Biochemist: A tyrosine on a beta strand, followed by two aspartates, marks this site on a BrnT family toxin from Archaeoglobaceae. The binder is a nanobody, numbered sequentially rather than by an antibody scheme.

The target is: MHYWEEIELIYDDETLNHIVKHNVTIEEVIHVLKHSKKIATKLKEDCYAIIGEYYGRCLALILTREKGNRFILRTARDCNEREKRRYRGKYRK

The starting binder is: EVQLLESGGGLVQPGGSLRLSCAASGRASSVRIMGWFRQAPGKGREFVATINRIDDSTYYGDSVKGRFTISRDNSKNTAYLQMNSLRAEDTAVYYCAASGRYIVGRPASEDLYYWGQGTQVTVSS

Co-folded model of the target and the binder:
């Protein structure tokens, strides 16, 4: 999948409660998907890590693919130091 | 567990307006997305509009954007579809649909768990 801006994103209240524990809002997640330059990594079958930024905040999103362009948000958190270096190395920020 | 009841369908002349209502009952407080699909004779179900119950985010199908407006009244667990500038090609059975999950983007019909029985809208002179 190379059109992350056009995916159908699905989540529930349990996911919302989980990302709140990381101080991440759904608005930040949507911004990363729709508007950020991104690094996508396949973690395992139908499971992806998306690294992007929300106004300088590096975020890592974990998505699982259900079918076609339909993805479930599993969690979102701040990038760790390796992820930050990878992102900034690719995009020179 | 959630029941959806549509109303407001009928016969209208081209250029006219109708307002559809969809009331949710049962465990209606668990609904996060409400919306409308339609099915014309010989065609599959076409996405019309959805609204997020929490933040009022809306999505529209390309064929209705600018003419139809979806809204909601949470105190009544009801979604409304205001249909203006109706055309013959808007003739269809309109189904209310809902989900207990949040959906960002245009949903497929398979993403909606709850469905109404449908209400007929006919646009004819």

How do they meet?

Structural biologist: Every structure and outcome here is computed, and none comes from an assay. The binder mainly uses its CDR3 loop, where Y102 and V104 form backbone hydrogen bonds with that tyrosine, target Y11, and with target L9, respectively. Salt bridges flank this pairing. The starting design is our reference until something outranks it.

Biochemist: With I54→N and A108→L, is binding tightened or loosened?

Structural biologist: Neither, by the predictions, so the reference stays. In CDR2, N54 gains a hydrogen bond to target Y11 where isoleucine has no stable partner. In CDR3, A108 grazes target E8, and leucine grazes R70 too. Binder V104 also meets Y11, but these additions bring no evident benefit.

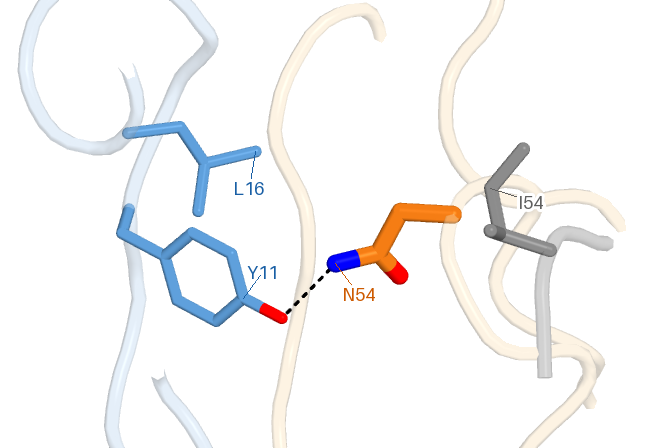
I54→N beside target Y11 and L16, with the old side chain gray, the new one orange and target residues blue. Dashes in these pictures mark polar contacts in a single prediction; the discussion ignores those that don't recur across predictions.

Biochemist: What happens to affinity with Y102→L and I103→A?

Structural biologist: Predicted affinity falls sharply. In the reference, Y102 lies against target Y11, D12, D13 and L16 and hydrogen-bonds to D13, while I103 rests on target E8. The variant cannot be placed reliably, so its contacts are unknown. Losing the ring and hydroxyl while shortening the neighbor probably removes useful contact surface.

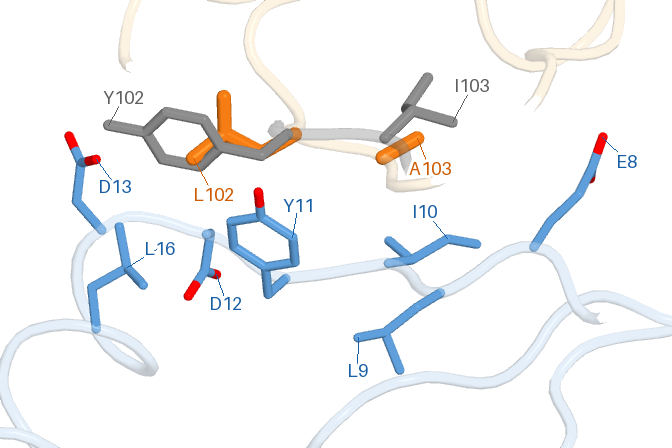
Y102→L and I103→A with target E8 through D13 and L16.

Biochemist: In which direction do R32→N and V104→W push binding?

Structural biologist: Steeply downward, in the model. R32 in CDR1 forms a salt bridge with target D13, and V104 nestles against target L9 and I30. No dependable pose emerges afterward. Asparagine cannot supply the charge, and tryptophan may be too bulky for that hydrophobic patch.

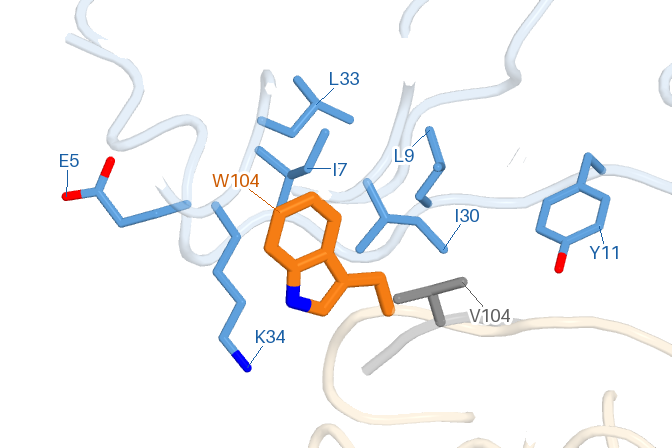
V104→W among target residues including L9, I30, L33 and K34.

Biochemist: Compare the R32→Y, I103→R design with the reference: which binds more tightly?

Structural biologist: The reference is predicted to, by far. Tyrosine gives up the charge facing target D13. Arginine might seem a good partner for target E8, which I103 touches, but the variant's placement is too uncertain to support such a pairing.

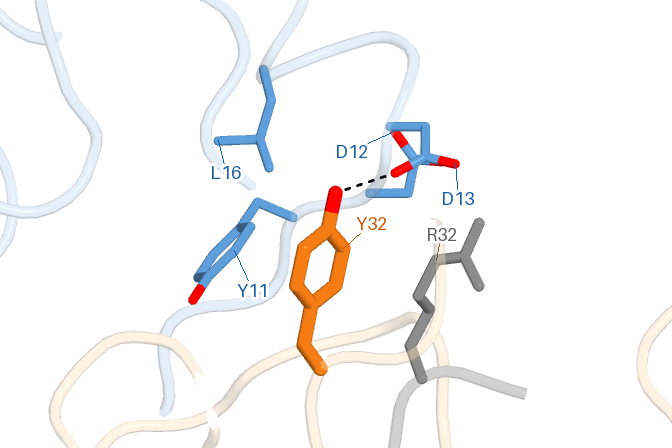
R32→Y near target Y11, D12, D13 and L16.

Biochemist: Any binding penalty from V31→I and D111→E?

Structural biologist: Yes, a large computed penalty. V31 in CDR1 has no regular target contact, whereas D111 in CDR3 forms a salt bridge with target R70 while sitting near the like-charged E8. Glutamate keeps the charge, so its extra length may matter. Without a trustworthy pose, though, a change in CDR1 shape is also possible.

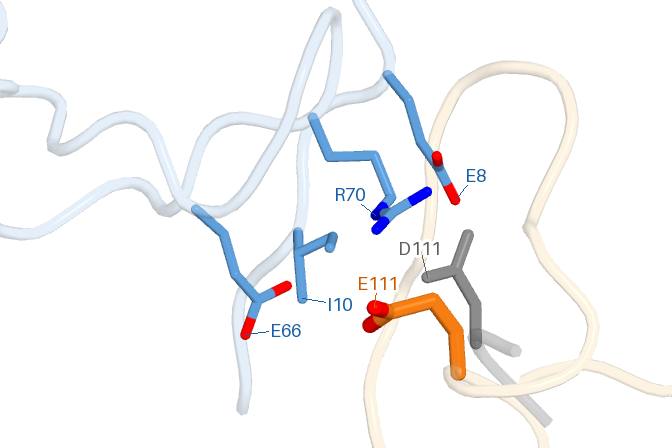
D111→E with target E8, I10, E66 and R70.

Biochemist: In deciding what to keep, should we expect V104→Y with D111→F to bind worse than the reference?

Structural biologist: Yes, worse is the prediction. Aromatic rings replace both the compact valine against target L9 and I30 and the carboxylate paired with target R70. The new arrangement is unresolved, but crowding and lost charge are plausible causes.

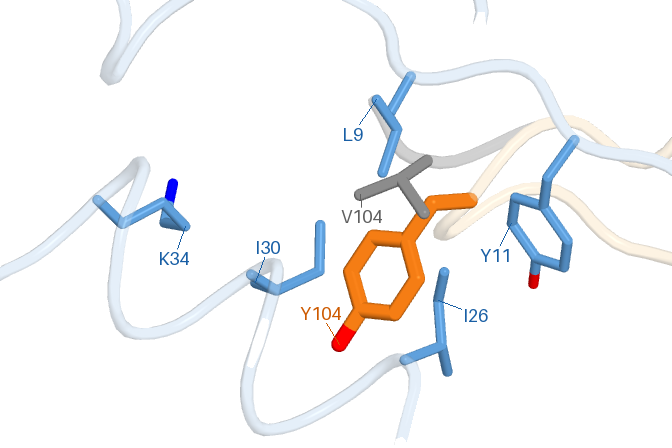
V104→Y with target L9, Y11, I26, I30 and K34.

Biochemist: Do Y102→W and D111→H tighten binding or loosen it?

Structural biologist: They loosen it greatly, as modelled, and leave the pose in doubt. Tryptophan is aromatic but lacks tyrosine's hydroxyl, a likely donor to target D13. Histidine offers target R70 no negative charge.

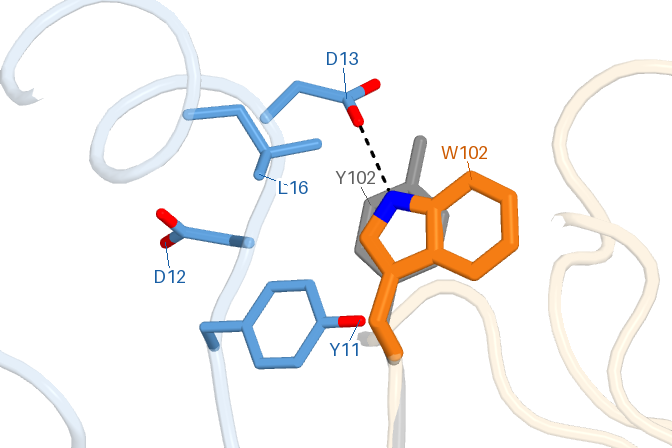
Y102→W beside target Y11, D12, D13 and L16.

Biochemist: How does affinity respond to I103→D and D111→S?

Structural biologist: It is expected to drop a long way. An acid replaces the isoleucine touching target E8, which could cause repulsion, and serine cannot keep the salt bridge to target R70. Both ideas rest on the old contacts, since the new ones are uncertain.

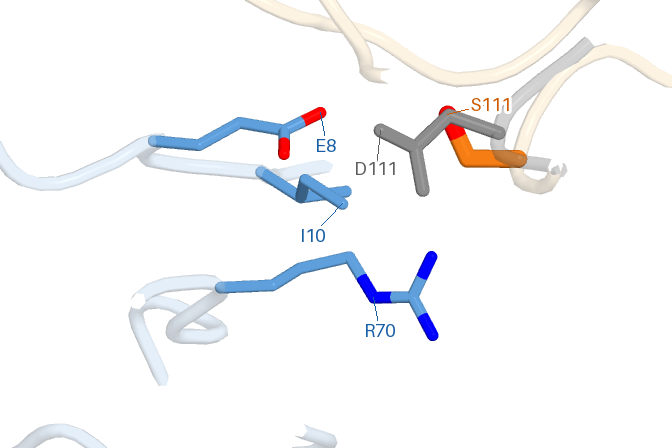
D111→S, laid onto the earlier design's pose, with target E8, I10 and R70.

Biochemist: Which way does binding move with N52→S and Y102→K?

Structural biologist: Far down, according to the prediction, with no settled pose. N52 in CDR2 only brushes target Y11, so I suspect Y102 more. Lysine suits the acidic target D12 and D13 in charge, but a flexible chain may substitute poorly for a broad ring.

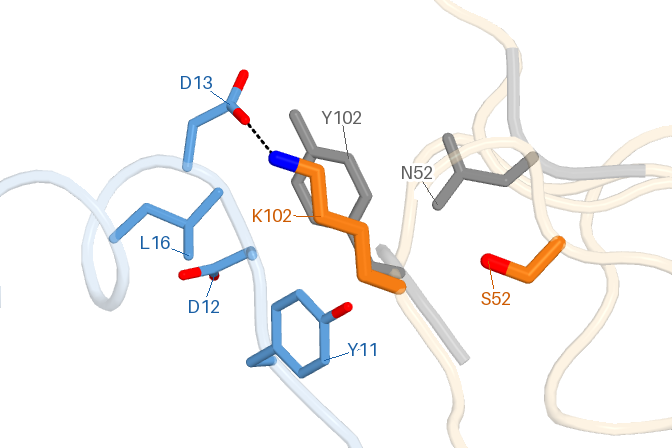
Y102→K and N52→S with target Y11, D12, D13 and L16.

Biochemist: Which holds the target more tightly, the reference or the design with Y102→L and V104→I?

Structural biologist: The reference, by a wide computed margin. Isoleucine adds just one carbon to the side chain facing target L9 and I30, while leucine again removes the ring beside target Y11. Neither design containing Y102→L docks convincingly, which casts suspicion on that mutation without clearing V104→I.

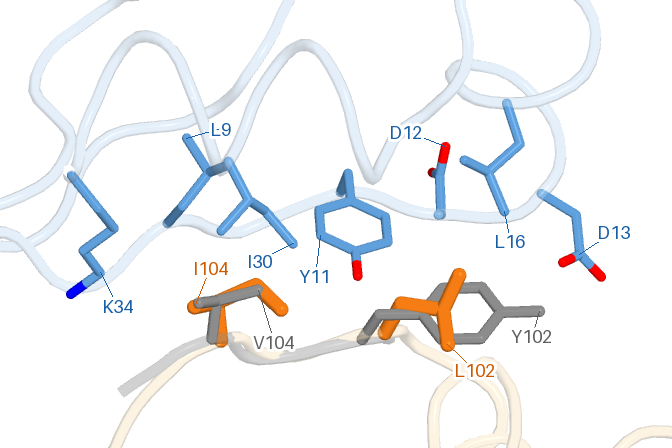
Y102→L and V104→I with target residues including L9, Y11, D13 and I30.

Biochemist: Do R101→A and P107→A cost anything?

Structural biologist: A great deal of predicted binding. In CDR3, R101 leans on target I10 and forms a salt bridge with E66, while P107 skims target E8. The variant has no reliable placement. Alanine lacks arginine's reach and charge, and removing proline may also slacken the loop.

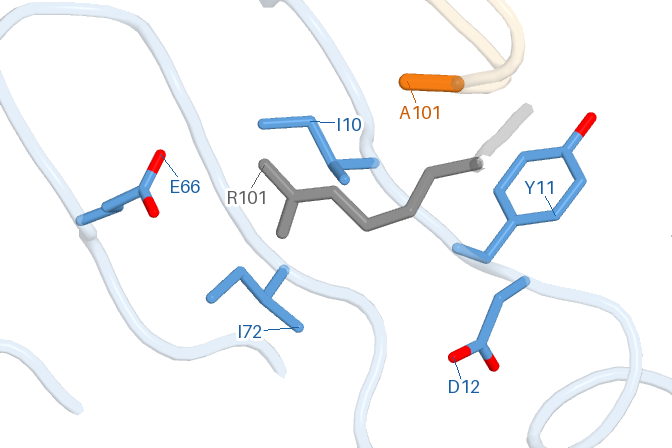
R101→A with target I10, Y11, D12, E66 and I72.

Biochemist: Should R106→K with D111→H bind worse than the reference?

Structural biologist: Yes, it is modelled as worse. The light touch of CDR3's R106 on target E8 and the bridge from D111 to target R70 both disappear. The pose shifts, and binder Y102 leaves target L16. Binder R27 gains a salt bridge to target E14, and binder R32 gains hydrogen bonds to target D13 and N17, apparently without making up the difference.

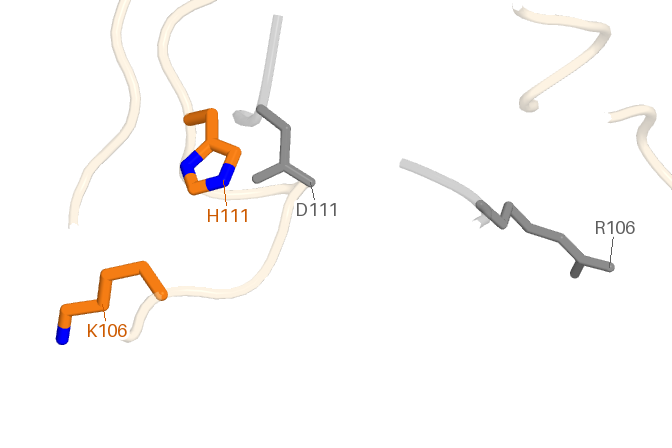
D111→H and R106→K, with the old binder laid onto the new pose and no target residue near enough to draw.

Biochemist: Is binding tighter or looser with A28→G and A108→I?

Structural biologist: Seemingly neither, in the model, so we still keep the starting design. Position 28 in CDR1 has no lasting target contact either way. I108 settles against target R70, where alanine only grazes E8, without a clear reward.

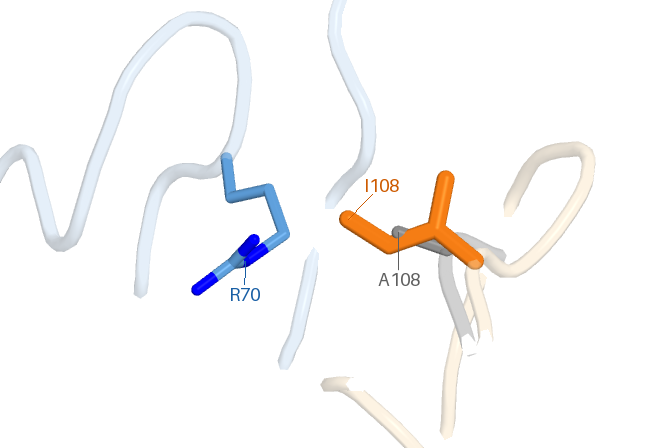
A108→I beside target R70.

Biochemist: What becomes of affinity with Y102→D and R106→F?

Structural biologist: Computed affinity plunges, and the pose is undetermined. Aspartate removes the ring and would put negative charge beside target D12 and D13. Phenylalanine also removes a positive charge near target E8, so electrostatics may hurt at both positions.

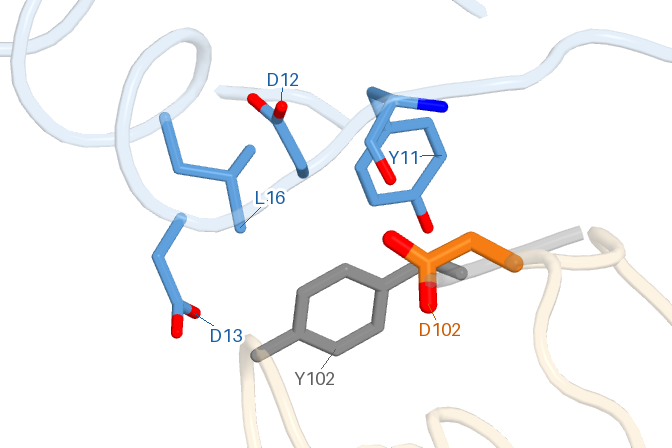
Y102→D with target Y11, D12, D13 and L16.

Biochemist: Where do I33→T and A108→L push binding?

Structural biologist: Upward, by prediction, and this design becomes the reference. Position 33 in CDR1 has no consistent target contact before or after, and L108 only brushes target E8 and R70. Elsewhere, binder I54 meets target L16 and binder E110 forms a salt bridge with target K67. Since A108→L brings no gain alongside I54→N, threonine may be helping indirectly, but neither mutation is tested alone.

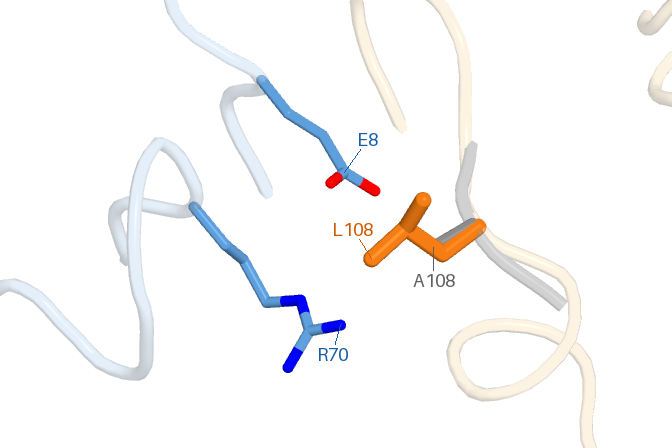
A108→L with target E8 and R70.

Biochemist: Between that reference and its variant with R101→A and D111→T, which binds more tightly?

Structural biologist: The reference is expected to, by a long way. There, R101 rests on target I10 and D111 pairs with target R70. The variant finds no convincing pose, plausibly because it loses support on both sides of the backbone pairing.

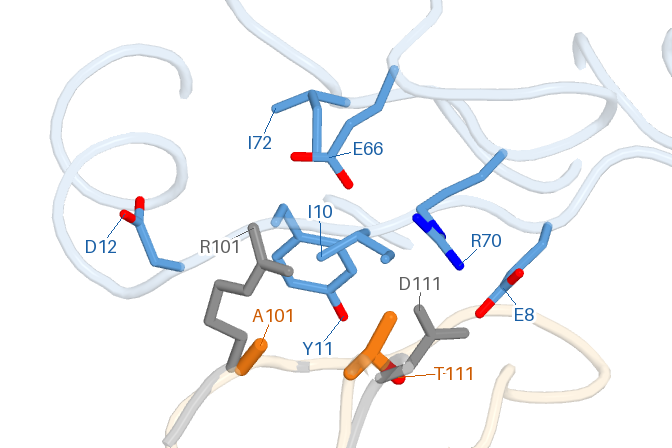
R101→A and D111→T, laid onto the earlier design's pose, with target residues including I10, E66 and R70.

Biochemist: Is there a penalty for D56→G and R106→N?

Structural biologist: None; it's a predicted bonus, and both mutations join the reference. Position 56 in CDR2 has no stable partner in either form, N106 skims target E8 as arginine does, and binder I54 loses its contact with target L16. These contacts don't explain the gain. Removing an acid from a binder facing an acidic site, or altering loop flexibility, might contribute.

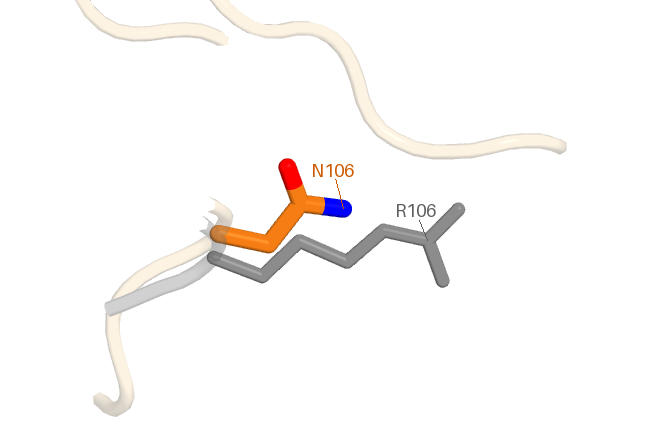
R106→N, with no target residue close enough to be shown.

Biochemist: Should we expect weaker binding from I103→W and D111→N?

Structural biologist: Yes, far weaker in the model. W103 keeps the contact with target E8 and adds I10. N111 still lies against target R70, but loses the salt bridge along with the like-charge encounter with E8. The lost attraction may outweigh the added contact, or tryptophan may itself fit poorly.

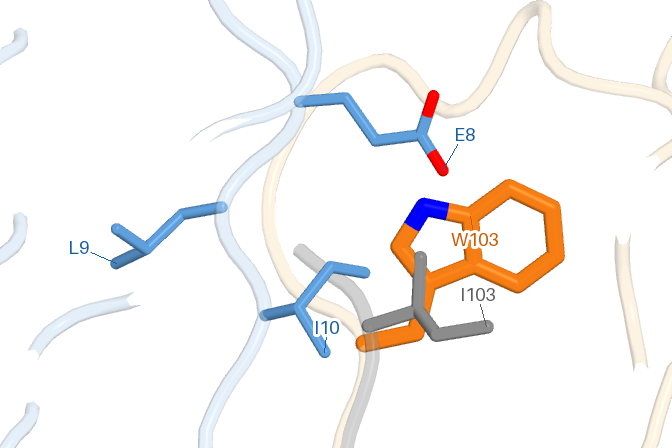
I103→W with target E8, L9 and I10.

Biochemist: Which design comes out best overall?

Structural biologist: The one carrying I33→T, D56→G, R106→N and A108→L. Its predicted binding is far better than the starting design's, although the interface is modelled with only moderate confidence.

Its sequence is: EVQLLESGGGLVQPGGSLRLSCAASGRASSVRTMGWFRQAPGKGREFVATINRIDGSTYYGDSVKGRFTISRDNSKNTAYLQMNSLRAEDTAVYYCAASGRYIVGNPLSEDLYYWGQGTQVTVSS

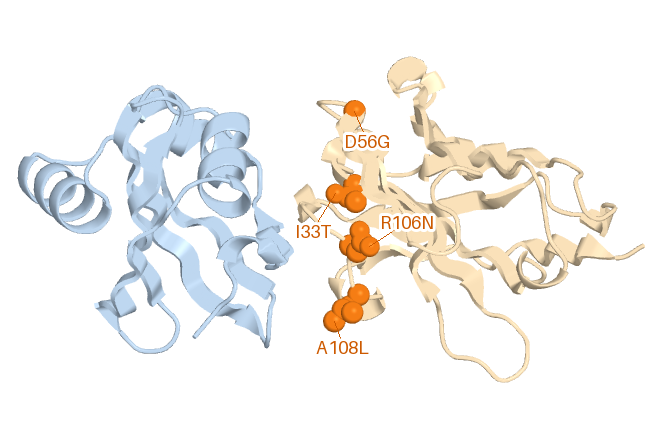
The final complex, with the target pale blue, the binder pale orange and side chains that differ from the start as orange spheres.

Biochemist: So what does this target want from a binder?

Structural biologist: The predictions favor a CDR3 that pairs its backbone with target L9 and Y11. In the binder, that goes with tyrosine at 102 to cover target Y11 through D13 and hydrogen-bond to D13, isoleucine at 103 against target E8, and a compact valine at 104 against target L9 and I30.

Around that core, they favor complementary charges: binder R32 with target D13, binder R101 with target E66, and binder D111, joined by E110 in the best design, with target R70.

They argue against replacing the tyrosine, enlarging 104, placing acids at 102 or 103, or disturbing the bridges from 32, 101 and 111. Every design altering one of those six positions fares worse, even with conservative changes, though paired mutations leave individual blame uncertain. The predicted gains come from peripheral positions, with that core left intact.